# A nanobody against a bacterial tetratricopeptide repeat protein

The target was a bacterial tetratricopeptide repeat protein: MNFEAFTNSLSQAVPSKELSVYLQSLWYDGKGDWNKAHTIIQDMEDETGSWIHAYLHRKEGDKWNANYWYTRASKSMPHYDLEQEWEEIVKALL

The starting nanobody, numbered sequentially along its chain, was: QVQLQESGGGLVQPGGSLRLSCAASGTSLSIFAMGWYRQAPGKERELVASIFTRYATFYAESVEGRFTISRDNVKNTLYLQMNSLKPEDTAMYYCRDESSKSWGQGTQVTVSS

All structures and changes in binding described here came from computation, not experiment.

## The CDR1 and CDR2 loops

The first candidate carried R54N in the binder's CDR2. The starting design, which served as the baseline, had no reliable placement on the target, so R54 had no known partners. The mutation was predicted to be harmful, and the placement remained uncertain.

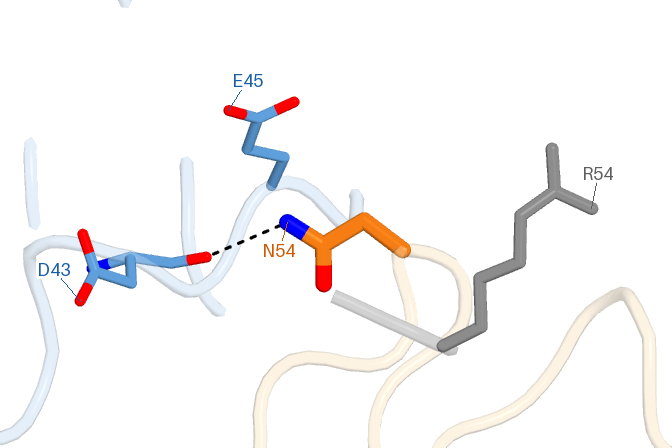
R54N near target D43 and E45 in superposed models, with the old side chain gray, the new one orange and target residues blue. In every panel, a dashed line is a polar contact in that particular model; some don't hold up in repeat predictions, and the text doesn't count them.

The next candidate paired R54P with A56S, again at positions without assignable contacts. This too was predicted to be harmful. Proline restricts a loop's backbone, but no dependable model emerged to show whether that mattered.

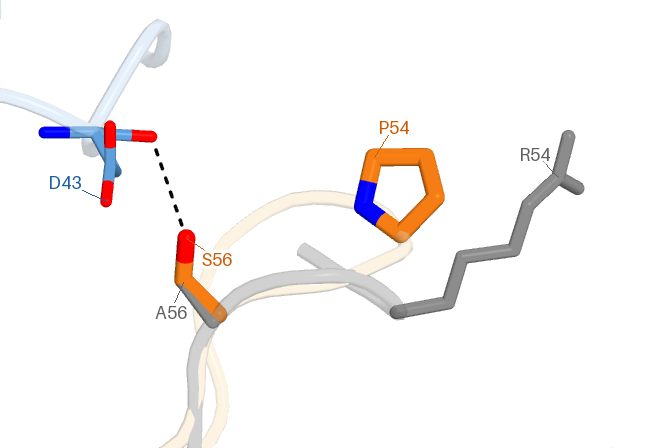
R54P and A56S near target D43 in superposed models.

In CDR1, L29V and I31V shortened hydrophobic side chains whose partners were likewise unknown. The prediction was a harmful change, with no settled binding mode to explain it.

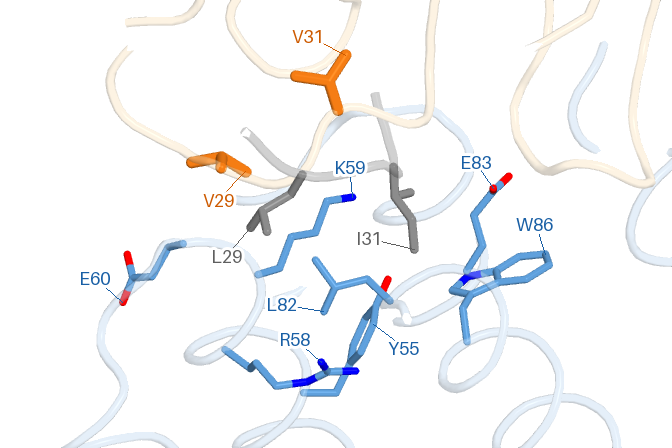
L29V and I31V with target residues including K59, E60, L82 and E83.

S30T in CDR1 and F52Y in CDR2 were then made together on the still unplaced starting design. The pair was predicted to be helpful and became the baseline. A credible complex now appeared, in which T30 grazed target L82 and Y52 packed against target L10 and K31. Tyrosine combines a ring with a polar tip, which plausibly suits a leucine beside a lysine, though neither mutation was tested alone.

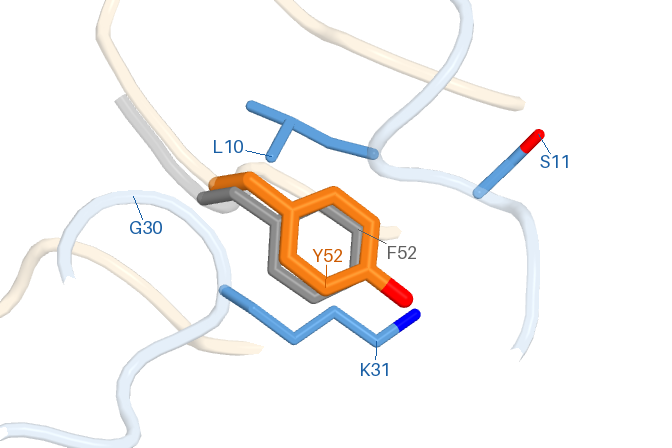
F52Y with target L10, S11, G30 and K31.

Y55R and F58H altered the aromatic residues further along CDR2. Y55 had lain against target F3, T7, W86 and E87 and hydrogen-bonded to E87, while F58 had rested on target N8 and S11. The candidate was predicted to be very harmful, and its placement became unreliable. Lost packing may have contributed, but the old contacts alone could not identify the cause.

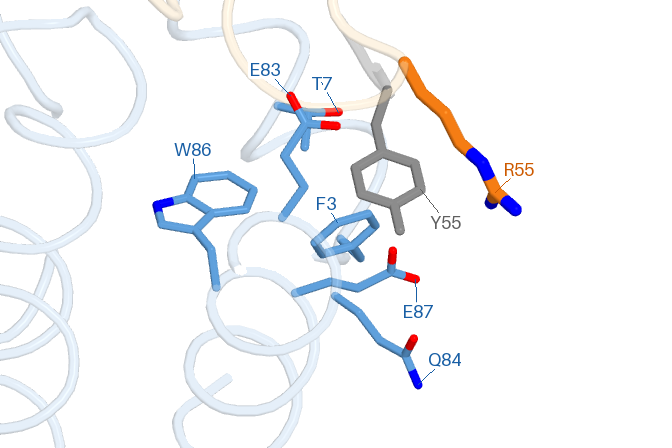
Y55R with target residues including F3, T7, W86 and E87.

L29Y and F32D followed in CDR1, where L29 had packed against target K59 and E60, and F32 against target K59, L82 and E83. Together they were predicted to be strongly harmful, leaving no trustworthy complex. Aspartate may have exchanged useful ring packing for repulsion from E83, although the bulkier residue at 29 could also have interfered.

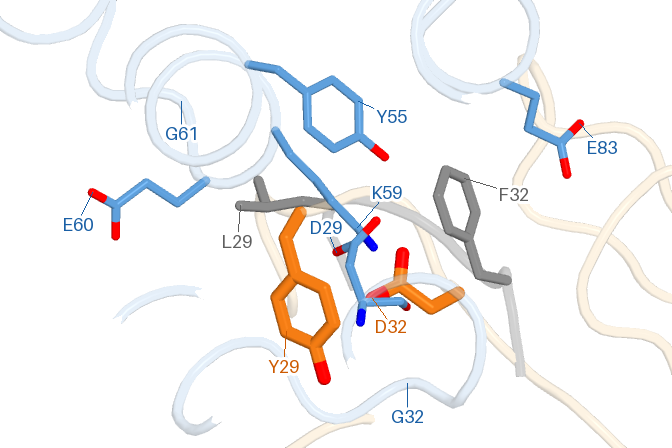
L29Y and F32D, overlaid on the baseline complex, with target residues including K59, E60 and E83.

Another candidate combined Y52W with R54N. Y52 had contacted target L10 and K31. R54 had formed salt bridges with target D81 and E83, and had also held E83 through packing and a backbone hydrogen bond. The predicted effect was severely harmful, and the binding mode dissolved into uncertainty. Asparagine cannot supply arginine's charge, and tryptophan may have crowded its site.

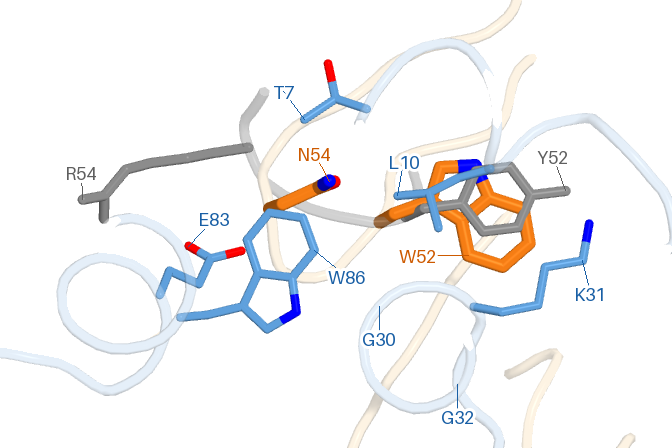
Y52W and R54N, overlaid on the baseline complex, with target residues including L10, K31, E83 and W86.

## CDR3 and the flanks of the interface

E98Y and S99F introduced aromatic rings into CDR3. E98 had made no lasting contact, and S99 had hydrogen-bonded to the backbone of target G32. These mutations were predicted to be helpful and were carried forward. F99 packed against target W34, K59 and E60, while Y98 brushed target K31 and G32. Binder F32 also shifted from target L82 to W86. Covering the tryptophan and the neighbouring side-chain stems probably outweighed the lost hydrogen bond, though the gain belonged to the pair.

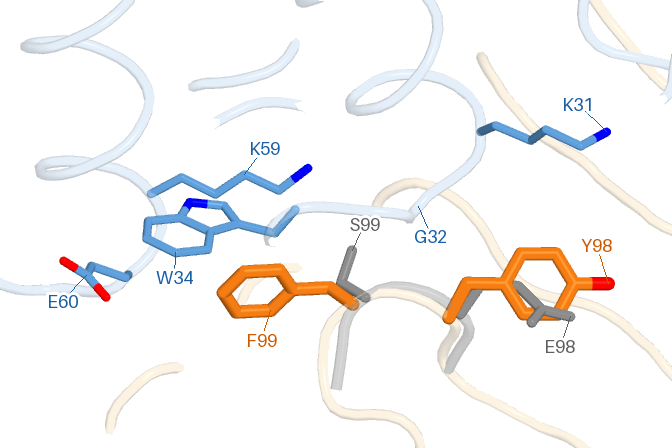
E98Y and S99F with target K31, G32, W34, K59 and E60 in superposed models.

F58E, made alone, replaced a ring that now touched only target S11. It was predicted to be helpful and joined the baseline. E58 still packed against S11, so the contacts did not explain the gain. A negative charge may have suited the nearby target K31.

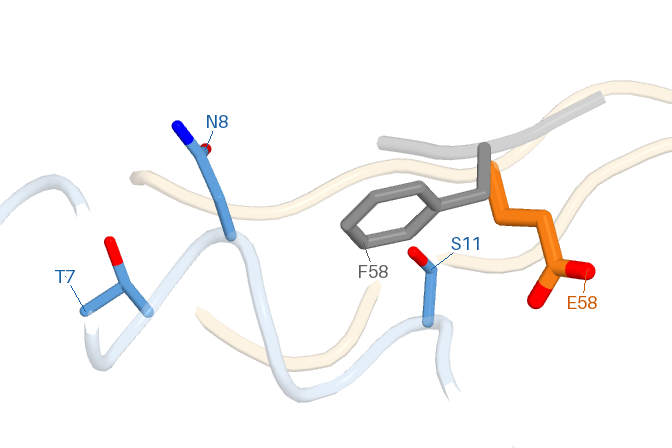
F58E with target T7, N8 and S11.

Y52V and F99M removed the rings lying against target L10 and K31 and against target W34, K59 and E60, respectively. The result was predicted to be very harmful, with no dependable placement. Both replacements were hydrophobic, which suggested that size or flatness mattered at one or both sites.

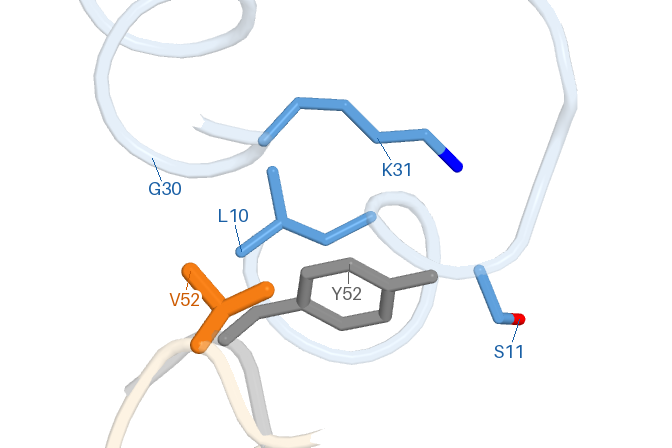
Y52V, overlaid on the baseline complex, with target L10, S11, G30 and K31.

A56L enlarged a small CDR2 residue that had sat against target T7. This was predicted to be harmful. L56 reached target L10 and S11 instead, and binder Y52 lost its packing on L10. The leucine seemingly competed with its neighbour for the same surface.

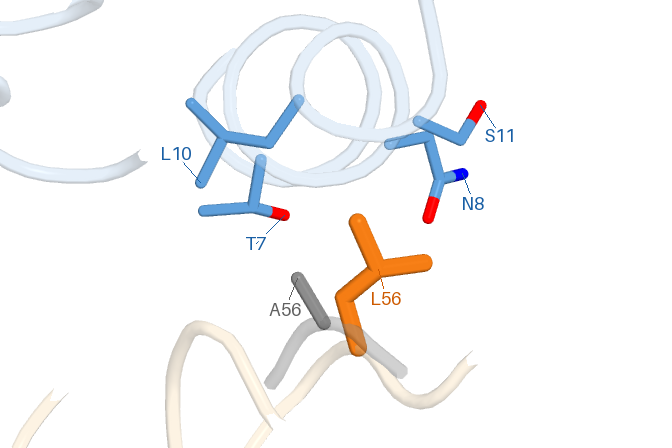
A56L with target T7, N8, L10 and S11.

I31M and F99I changed a CDR1 residue with no persistent contact and the CDR3 ring on target W34, K59 and E60. A strongly harmful effect was predicted, and the complex could no longer be modelled reliably. As with methionine, an aliphatic residue at 99 may have covered W34 poorly, but both substitutions came with a second mutation.

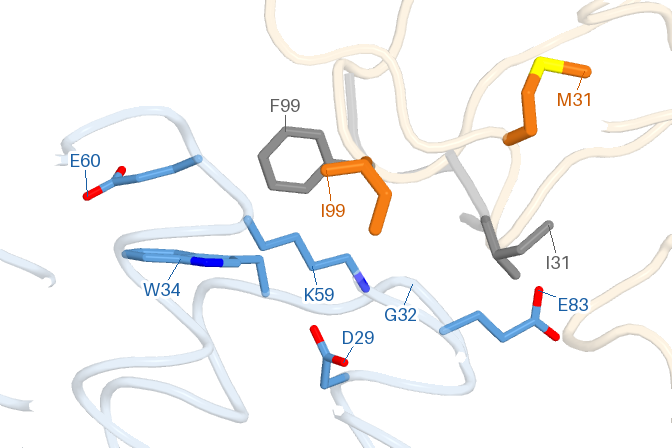
I31M and F99I with target residues including G32, W34, K59 and E60.

## The centre of CDR2 and its neighbours

R54N was next made alone on the current baseline. Here R54 had formed salt bridges with target E83 and E87, besides packing against E83 and sharing a backbone hydrogen bond with it. The mutation was predicted to be very harmful, and no convincing placement survived. This isolated the importance of R54, whose length and positive charge probably anchored the loop to the acidic helix.

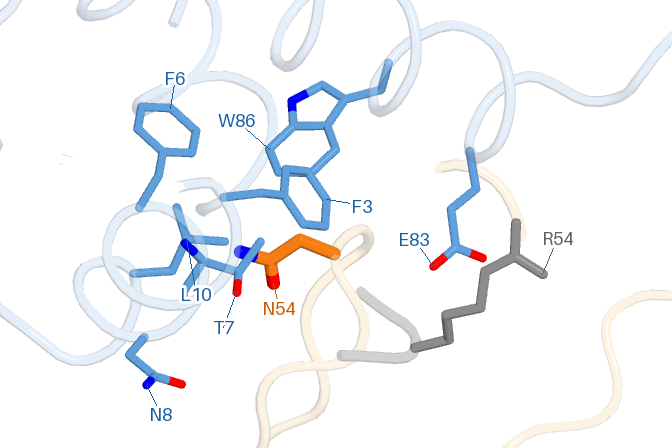
R54N, overlaid on the baseline complex, with target residues including F3, E83 and W86.

Y52D and Y98L replaced the tyrosine on target L10 and K31 and the tyrosine skimming target K31 and G32. This pair was predicted to be severely harmful and left the placement unresolved. Aspartate might have attracted K31 but offered little surface to L10. Along with the valine and tryptophan candidates, this suggested a preference for a tyrosine-sized ring at 52, although each had carried another mutation.

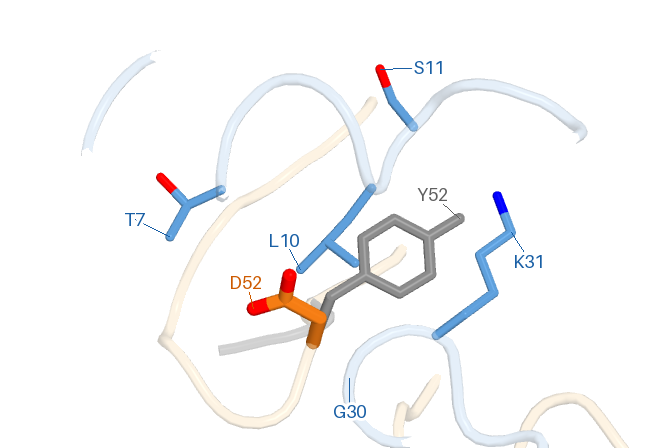
Y52D, overlaid on the baseline complex, with target residues including L10, G30 and K31.

L29S and Y55Q came next. L29 no longer had a stable target contact, whereas Y55 had packed against target F3, T7 and E87 and hydrogen-bonded to E87. The combination was predicted to be helpful and became the baseline. S29 made no steady contact and Q55 only grazed target E83, but binder T53 now packed against target G30 and hydrogen-bonded to its backbone. Removing the ring may have let CDR2 settle more closely, a benefit not seen when arginine occupied 55 alongside H58.

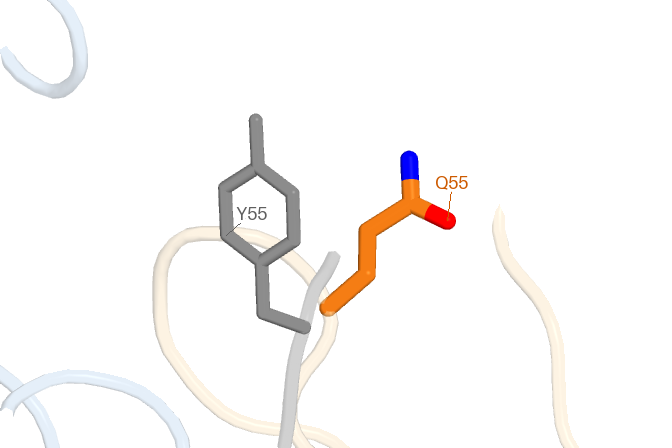
Y55Q in superposed models, with no target residue near enough to be drawn.

S28I and Q55Y changed a CDR1 serine without steady contacts and the glutamine just touching target E83. They were predicted to be harmful, so the baseline stood. I28 found no partner, and Y55 regained its contacts with target F3, T7 and E87. However, T53 lost its hydrogen bonds to target G30, and Y52 lost its hydrogen bond to target K31. The reversal supported the inference that tyrosine at 55 made its own contacts at its neighbours' expense, though I28 may have contributed.

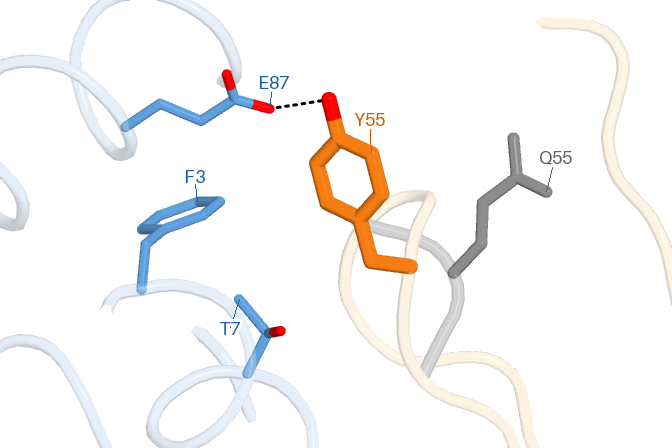
Q55Y with target F3, T7 and E87.

## The whole interface

The best design carried L29S, S30T, F52Y, Y55Q, F58E, E98Y and S99F. It was predicted to bind far better than the starting nanobody, with moderate confidence in the modelled interface.

Its sequence was: QVQLQESGGGLVQPGGSLRLSCAASGTSSTIFAMGWYRQAPGKERELVASIYTRQATEYAESVEGRFTISRDNVKNTLYLQMNSLKPEDTAMYYCRDYFSKSWGQGTQVTVSS

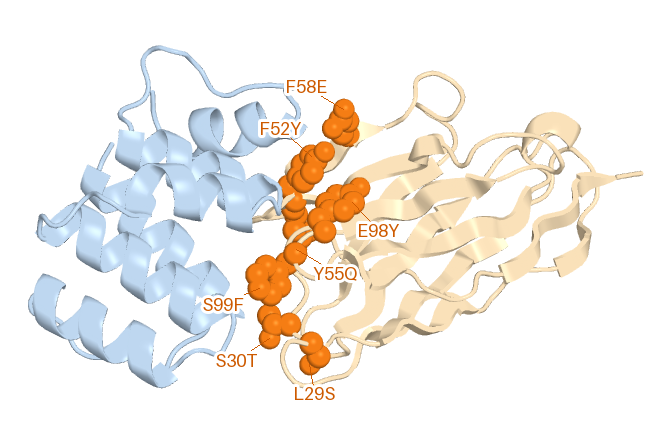
The final complex, with the target pale blue, the binder pale orange and side chains differing from the start as orange spheres.

The predictions favored a long, positive side chain at binder position 54, where arginine paired with target E83 and E87 and packed against F3 and W86. Framework R71 and N73 also engaged E83. Around this anchor, the models favored aromatic rings: F32 on target K59, L82 and E83, Y52 on L10 and K31, and F99 on W34, K59 and E60, with Y98 beside it on G32.

Smaller or polar residues completed the preferred surface. T53 hydrogen-bonded to the backbone of target G30, A56 fitted against T7 and L10, and E58 formed a salt bridge with K31 in the final model. The predictions argued most directly against asparagine at 54 and leucine at 56. Paired mutations also cautioned against giving up the rings at 32, 52 and 99, enlarging 52, or placing tyrosine at 55 in preference to glutamine.